# Nanobody edits against a Cytobacillus GNAT family acetyltransferase

The nanobody covered a surface made of β-strands and adjoining loops on a GNAT family acetyltransferase from Cytobacillus. Isoleucines and alanines lay there among threonines, with a lysine and an arginine supplying positive charge.

Target sequence: MEEIGQAIIYQETYIVIKDKVTVAAFTLLSKQSEWDKHIWGSDISSRSLYIHRLAIIPTYMKKGIGRSILTWIQDNEIDKEYLKLDCVSDNIKLNNFYKYNDFELVGVTDGHSKYQKSIKKN

Starting nanobody (VHH): QVQLVESGGGLVQAGGSLRLSCVVSGSIFDDSVFGWYRQAPGKQRELVAAITPGGGTLYVDSVKGRFTISKDNAKKTVYLQMNSLKPEDTADYFCNLLSLRQPPEDVWGQGTQVTVSS

In silico complex, binder last:
């Protein structure tokens, strides 16, 4: 069963609506921000999609919204080879969330854990 | 602690205008998605308009073209300009904040009543 009722794009930021309320938001960058270049180094080939600011309201945590968002991103991306993100290394819940969703920890830079996942194709 | 205070509601005739304000206390204004919601008697609360940190906006179809959400980062204030008001716009209007910092916070104001007479 699909966990997301709606995702709406506005200037790279997506608002997820369920039951007529906003339950989550996230930002996708197809080009590196200055922060991404600092964390990852320059991506000259432009083969990565960067996930930023994934936030789910607390009452919708543990209801699969996060996994559904990650699945939706992968299903709707046709040109990129990798999903990339970073989060504060001390945030145990967020680090566990990405690990449980098959992201690979590839390093730590500036106190941030770096995660990537290959975008699967059939 | 983040608090949201709405103002600007009231009684207005159909076709009139009101501007709602939502003043945000606390430090997370720049990293938040804001929404205006409304709840009519006996109905479920529903999103009316939303604005992202980057200034992107979303409106539900019933208010598109009539309502405008905006914000002033310096004043830490979110606005809803409501034009061409209809009796069906009558509701309690709530400002909402979803913080994009970790951990995320979901904060609601107390609401302000808008009544549109025919």
């Amino acid at each position: 069963m699909e966990e997301i009722g709606q995702a709406i794009i506005y200037q790279e930021t997506y608002i997820v609506i369920k039951d007529k309320v906003t339950v989550a938001a996230f930002t996708l960058l197809s080009k590196q921000s200055e922060w991404d270049k600092h964390i990852w180094g320059s991506d000259i080939s432009s083969r990565s999609l960067y996930i930023h600011r994934l936030a789910i309201i607390p009452t919708y945590m543990k209801k699969g919204i996060g996994r559904s968002i990650l699945t939706w991103i992968q299903d709707n991306e046709i040109d990129k080879e990798y999903l990339k993100l970073d989060c504060v290394s001390d945030n145990i819940k967020l680090n566990n969330f990405y690990k449980y969703n098959d992201f690979e920890l590839v390093g730590v830079t500036d106190g941030h854990s770096k995660y990537q996942k290959s975008i699967k194709k059939n | 602690q983040v608090q949201l205070v709405e103002s600007g509601g009231g009684l207005v005739q159909a076709g009139g205008s009101l501007r709602l304000s939502c003043v945000v206390s606390g430090s997370i204004f720049d990293d938040s998605v804001f929404g205006w919601y409304r709840q009519a008697p006996g109905k479920q609360r529903e999103l009316v308009a939303a604005i992202t940190p980057g200034g992107g906006t979303l409106y539900v179809d019933s208010v598109k073209g009539r309502f405008t959400i905006s914000k002033d980062n310096a004043k830490k204030t979110v606005y809803l300009q409501m034009n061409s008001l209809k009796p069906e716009d009558t509701a309690d209007y709530f400002c909402n904040l979803l913080s994009l910092r970790q951990p995320p916070e979901d904060v609601w104001g107390q609401g302000t009543q808008v009544t549109v007479s025919s």

All structures and effects came from computational modelling, and none was confirmed by experiment. Residues are numbered sequentially along each chain, without an antibody numbering scheme. Every edit was made in the nanobody, and each variant was compared with the baseline, the best design up to that point.

## L58Y

L58Y, in CDR2, was predicted to boost binding. The leucine had rested on target I8 and I17, whereas the tyrosine lay against I15 and I17, and nanobody T52 lost its contact with I15. A broad aromatic ring probably covered this cluster of isoleucines more effectively. The edit entered the baseline.

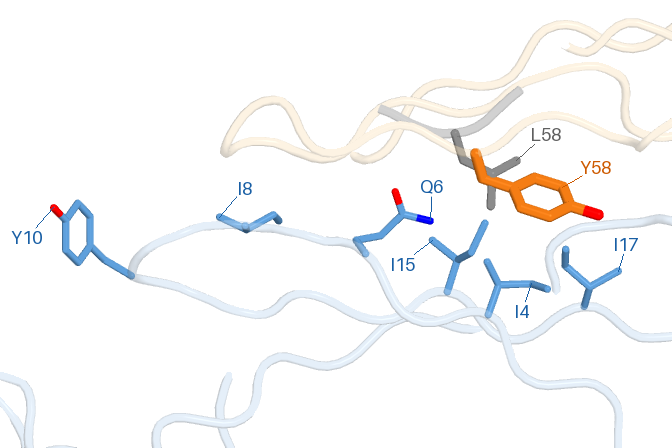
L58Y near target I8, I15 and I17, with the old side chain in gray, the new one in orange and target residues in blue. The close-ups each come from a single predicted structure, whose polar contacts are dashed; the text follows the consensus of the predictions, so the two can differ.

## L100M

With L100M, in CDR3, the nanobody was predicted to bind more tightly. Leucine had packed only against target R53, while methionine also reached T13, A25 and F26. Its longer, flexible, unbranched chain seemed better able to follow this surface. Nanobody Y58 lost target I15 and now sat on I8 and I17. The baseline became L58Y+L100M.

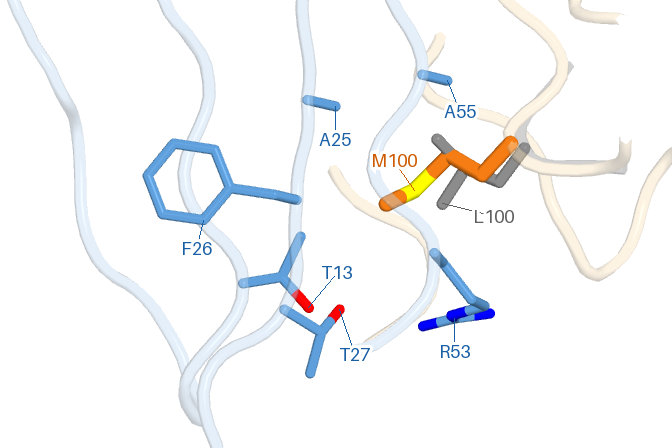
L100M among target T13, A25, F26 and R53.

## P104W

P104W, in CDR3, was predicted to diminish binding. Proline had rested on target A55; tryptophan spread across L54, A55, I56, M61 and L94 and hydrogen-bonded to the L54 backbone. However, nanobody Q102 lost its own bond to that backbone, and M100 lost target T13. The bulky ring may have gained its contacts by unsettling the rest of the loop.

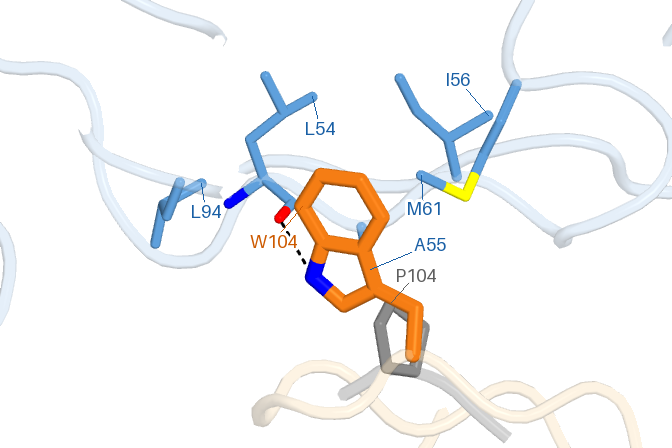
P104W beside target L54, A55, I56, M61 and L94.

## D31Y

For D31Y, in CDR1, predicted binding was much weaker. The aspartate had formed a salt bridge with target R53, which a neutral tyrosine cannot replace. The variant could not be placed reliably on the target, so its contacts were unknown. Lost charge and added bulk may both have contributed.

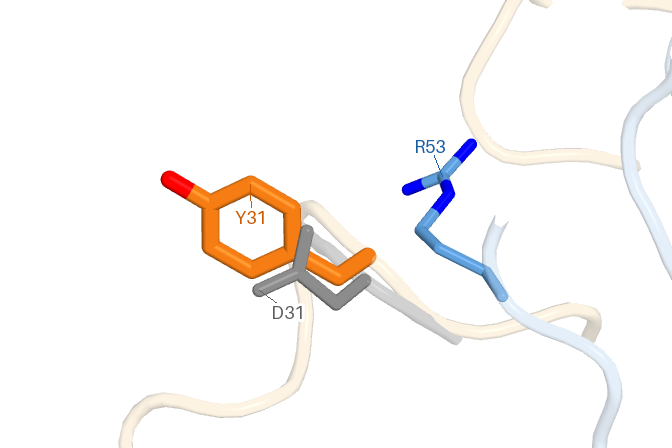
D31Y near target R53, with the variant superimposed on the earlier design's pose.

## T57F

T57F, in CDR2, left predicted binding essentially unchanged. Threonine had made no consistent contact, and phenylalanine only grazed target I8 and Y10, although nanobody Y58 regained target I15. The position appeared too peripheral for a larger hydrophobic group to matter, and the edit was not kept.

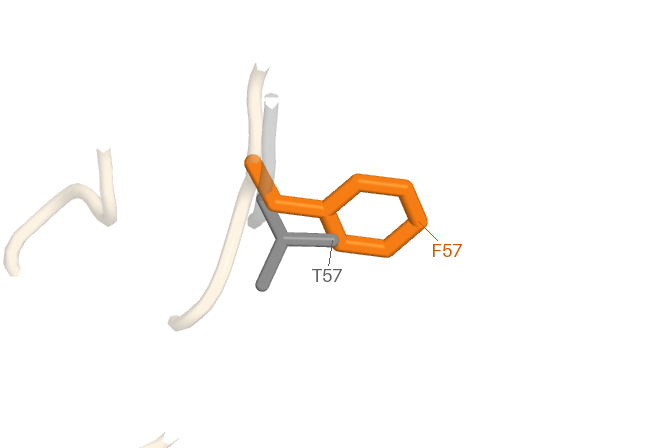
T57F, with no target residue close enough to be drawn.

## G54K+D106Y

G54K+D106Y, in CDR2 and CDR3 respectively, was predicted to bind about as well as the baseline. Glycine had skimmed target Y10 and Q11, and lysine packed against Q11. At nanobody position 106, tyrosine lay on target I57 just as aspartate had. Neither added a polar interaction, though opposing effects could not be excluded. The pair was not retained.

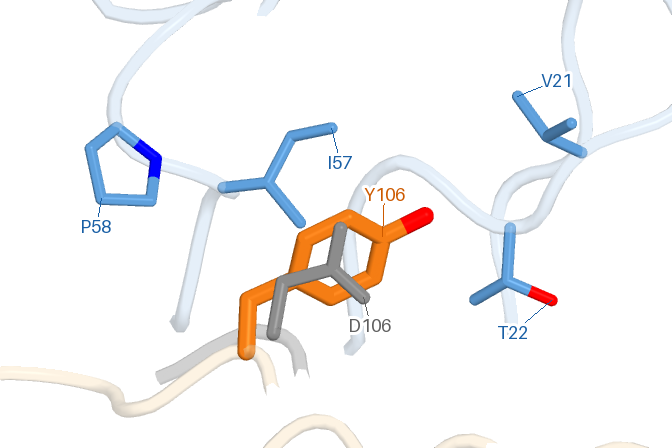
D106Y near target V21, T22, I57 and P58.

## M100S

M100S, in CDR3, was predicted to diminish binding sharply. Methionine had spanned target T13, A25, F26 and R53, whereas the serine variant yielded no dependable model of the complex. A short, polar side chain would presumably have left that surface unfilled.

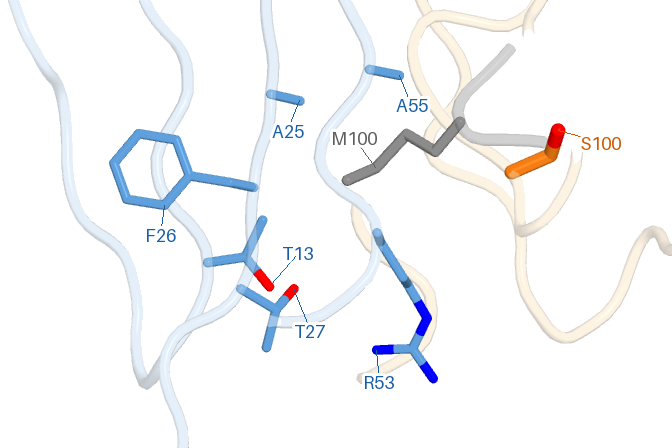
M100S among target T13, A25, F26 and R53.

## T52M+G55D

The CDR2 pair T52M+G55D made no appreciable difference to predicted binding. Methionine met the same target residues as threonine, T13 and I15. Glycine had brushed target Y10, and aspartate found no lasting partner. The longer side chains seemed to reach nothing new, and the baseline stayed as it was.

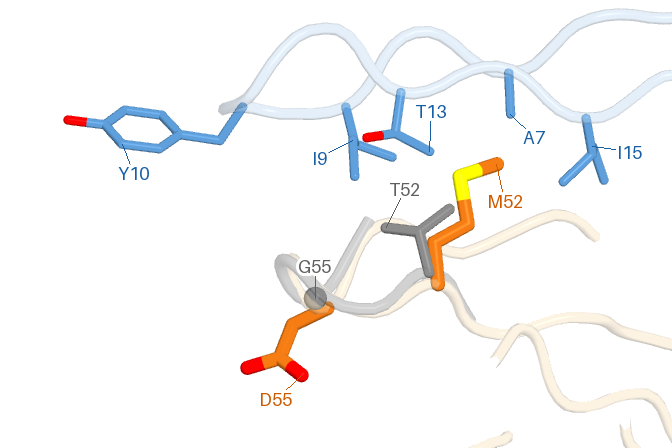
T52M+G55D near target Y10, T13 and I15.

## G55Y

With G55Y, in CDR2, predicted binding remained about level. A glancing contact with target Y10 gave way to an equally faint one with Q11, and nanobody Y58 again picked up target I15. Together with the aspartate result, this suggested a tolerant position at the rim of the interface. Glycine was kept.

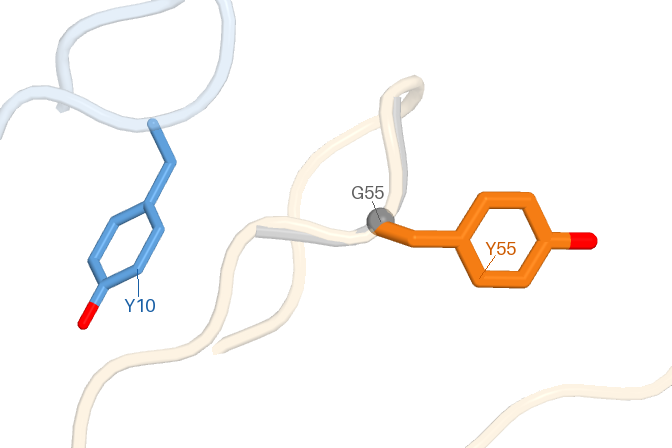
G55Y near target Y10.

## Y58L

Y58L, restoring the original CDR2 residue, was predicted to bind more weakly. Tyrosine had covered target I8 and I17, but leucine held only I17. The predicted advantage of tyrosine therefore persisted alongside M100, plausibly because its ring spanned more of the hydrophobic patch.

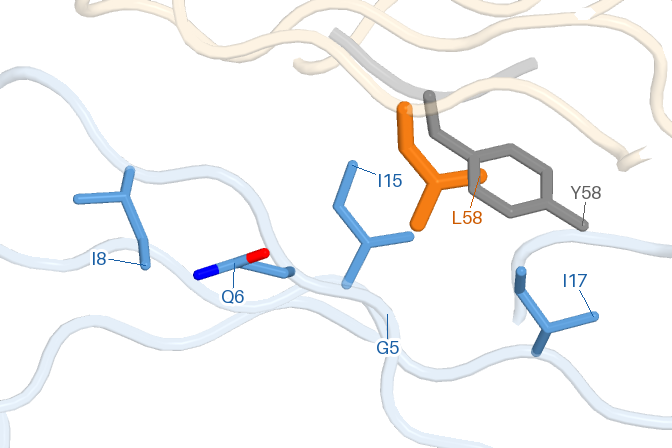
Y58L beside target I8, I15 and I17.

## M100R

M100R, in CDR3, was predicted to bind far more weakly. No trustworthy arrangement of the complex emerged to compare with methionine's packing on target T13, A25, F26 and R53. Arginine is also long and flexible, but it would have brought positive charge close to target R53. With the serine result, this suggested that the site needed nonpolar character as well as reach.

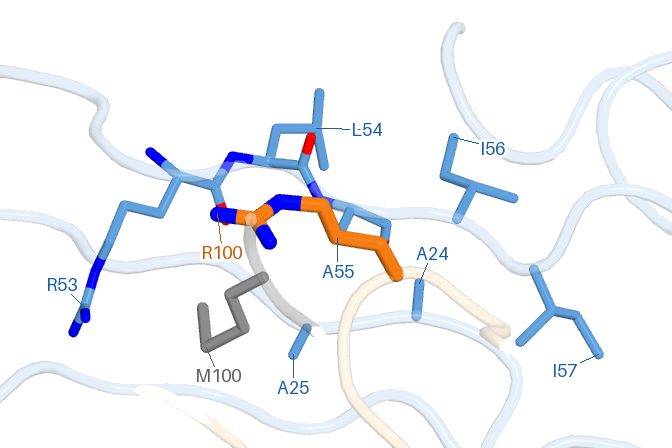
M100R near target A25, R53 and A55, with the variant superimposed on the earlier design's pose.

## L98N

L98N, in CDR3, was predicted to diminish binding. Leucine had lain across target A24 and I57, and asparagine kept only I57. These nonpolar side chains offer an amide no hydrogen-bonding partner, so the edit probably gave up hydrophobic packing without compensation.

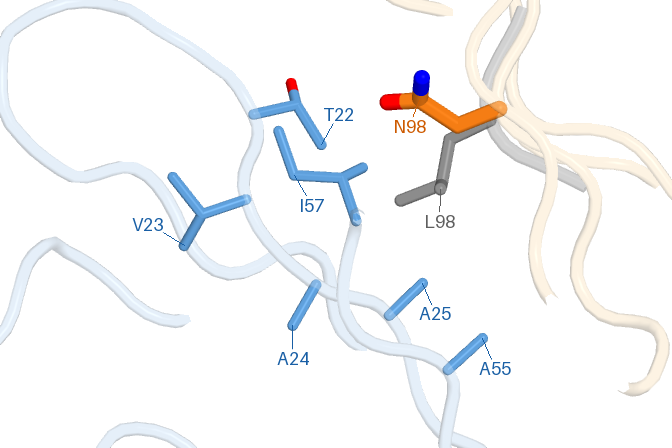
L98N beside target T22, A24 and I57.

## Y58I

The CDR2 variant Y58I was predicted to bind more weakly. Isoleucine retained tyrosine's contact with target I8 but lost I17, the converse of leucine. Neither aliphatic residue bridged both in this baseline, which suggested that hydrophobicity alone could not substitute for the ring.

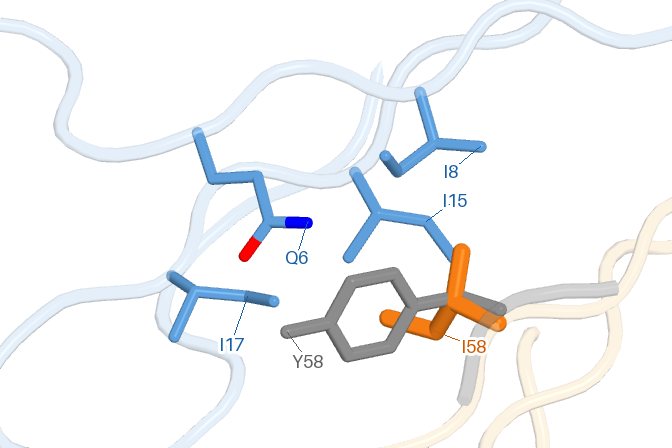
Y58I beside target I8, I15 and I17.

## D31V+L98W

D31V+L98W, in CDR1 and CDR3, was predicted to diminish binding. Valine gave up the salt bridge to target R53 and made no stable contact. Tryptophan kept leucine's partners, target A24 and I57, added A25 and A55, and hydrogen-bonded to T22. Elsewhere, nanobody L47 gained target T22, while nanobody Q102 and D106 lost target L94 and I57, respectively. The missing salt bridge, a crowded CDR3 or both could have been responsible, as neither edit was examined alone.

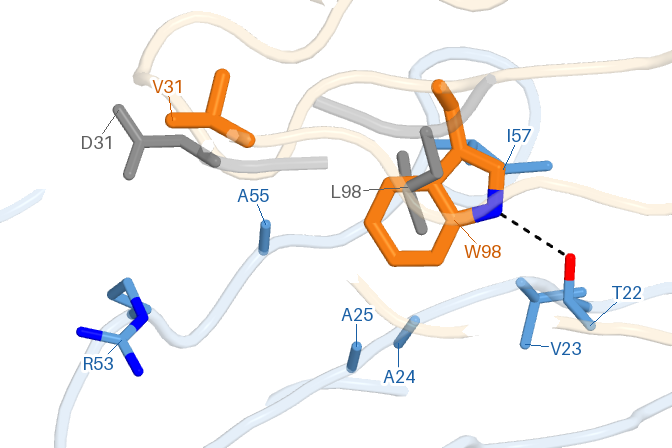
D31V+L98W near target T22, A24, R53 and I57.

## Y58D

For Y58D, in CDR2, predicted binding fell steeply. Of tyrosine's partners, aspartate kept target I8 and lost I17. Isoleucine had shown the same pattern with a smaller penalty, so the contacts alone did not explain the drop. The likely extra cost was placing a carboxylate, which is strongly hydrated, against nonpolar side chains.

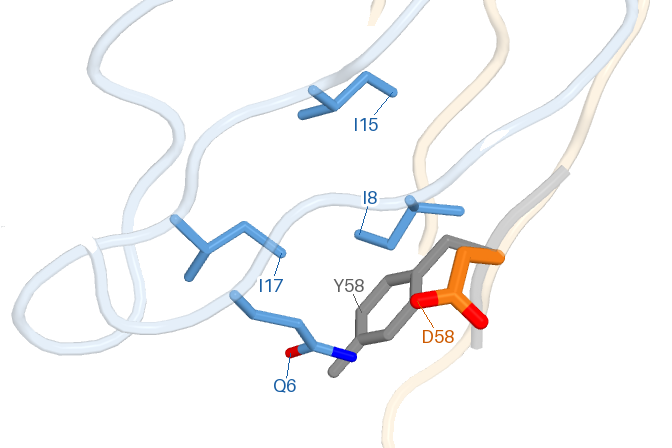
Y58D beside target I8, I15 and I17.

## P53Q

With P53Q, in CDR2, the nanobody was predicted to bind more weakly. Proline had only skirted target T13 and R53, whereas glutamine hydrogen-bonded to T13. Nanobody V33 also gained target A25, and Y58 packed against and hydrogen-bonded to target Q6. These gains did not account for the outcome; proline's rigid ring may have helped hold the loop in shape.

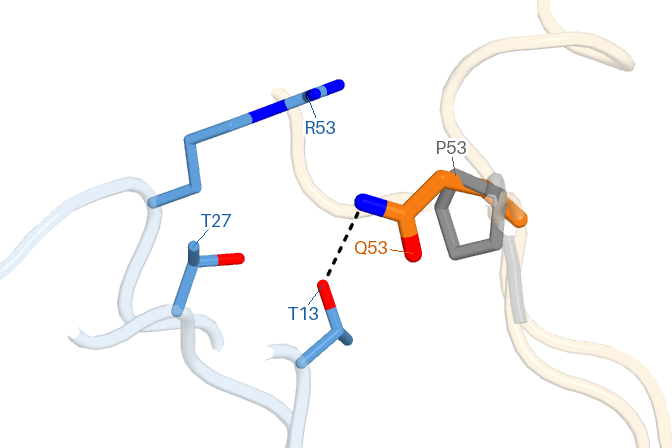
P53Q near target T13, T27 and R53.

## G54W

G54W, in CDR2, was predicted to diminish binding. Glycine's faint contacts with target Y10 and Q11 were replaced by packing against Q11 and T27. The added contact gave no clear reason for the loss, although a large, mostly nonpolar ring may have suited this polar patch poorly.

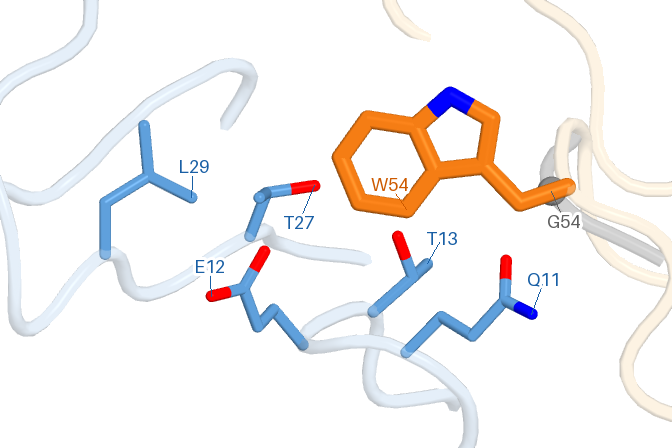
G54W near target Q11, T13 and T27.

## T52V+G54E

T52V+G54E, both in CDR2, was predicted to boost binding. Valine kept threonine's contact with target T13 but lost I15, which nanobody Y58 picked up. Where glycine had hardly reached the target, glutamate packed against Q11, hydrogen-bonded to T13 and formed a salt bridge with R53. That arginine thus had an acidic partner in both CDR1 and CDR2. Charge complementarity was a plausible explanation, since neither lysine nor tryptophan had formed such bonds, but glutamate's effect was not separated from valine's. Both edits entered the baseline.

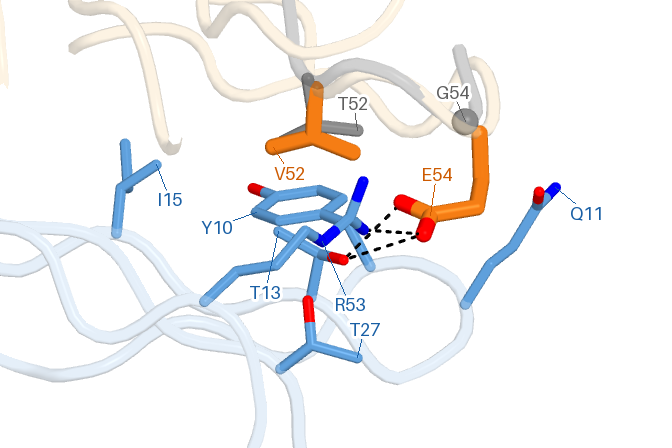
T52V+G54E among target Q11, T13, I15 and R53.

## Final design

The best design carried T52V+G54E+L58Y+L100M. It was predicted to bind far more tightly than the starting nanobody, and its interface was modelled with confidence.

Final nanobody: QVQLVESGGGLVQAGGSLRLSCVVSGSIFDDSVFGWYRQAPGKQRELVAAIVPEGGTYYVDSVKGRFTISKDNAKKTVYLQMNSLKPEDTADYFCNLLSMRQPPEDVWGQGTQVTVSS

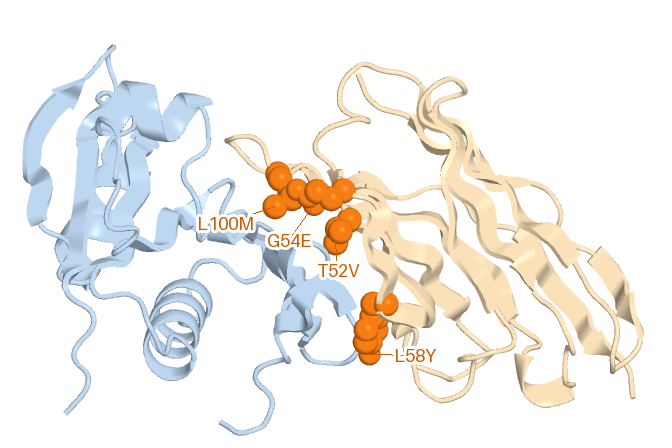
The final complex, with the target in pale blue, the nanobody in pale orange and side chains that differ from the start as orange spheres.

## What the predictions favored on this target

The predictions favored well-fitted hydrophobic side chains on the target's strands. Nanobody position 58 did best with tyrosine over the target's I8, I15 and I17 patch; aliphatic residues fared worse and aspartate much worse. Nanobody position 100 favored methionine, long and uncharged, across target T13, A25, F26 and R53, and strongly disfavored serine and arginine. At nanobody position 98, leucine suited target A24 and I57 better than asparagine.

Around target R53, the predictions favored acidic partners: nanobody D31, and E54 in combination with V52. Both variants lacking D31 were predicted to bind more weakly.

Unedited residues supplied the remaining contacts, so their preferences were untested. In the nanobody framework, Y37, Q44, E46 and L47 engaged target I17 and the stretch from D19 to T22, including a salt bridge from E46 to K20. Nanobody V33 rested on target I15, and nanobody Q102 engaged the target's L54 backbone and L94.

Extra contacts alone did not assure tighter predicted binding. The models argued against tryptophan at nanobody positions 54 and 104 and glutamine in place of nanobody P53, while aromatic rings at the peripheral nanobody positions 55 and 57 brought no evident benefit.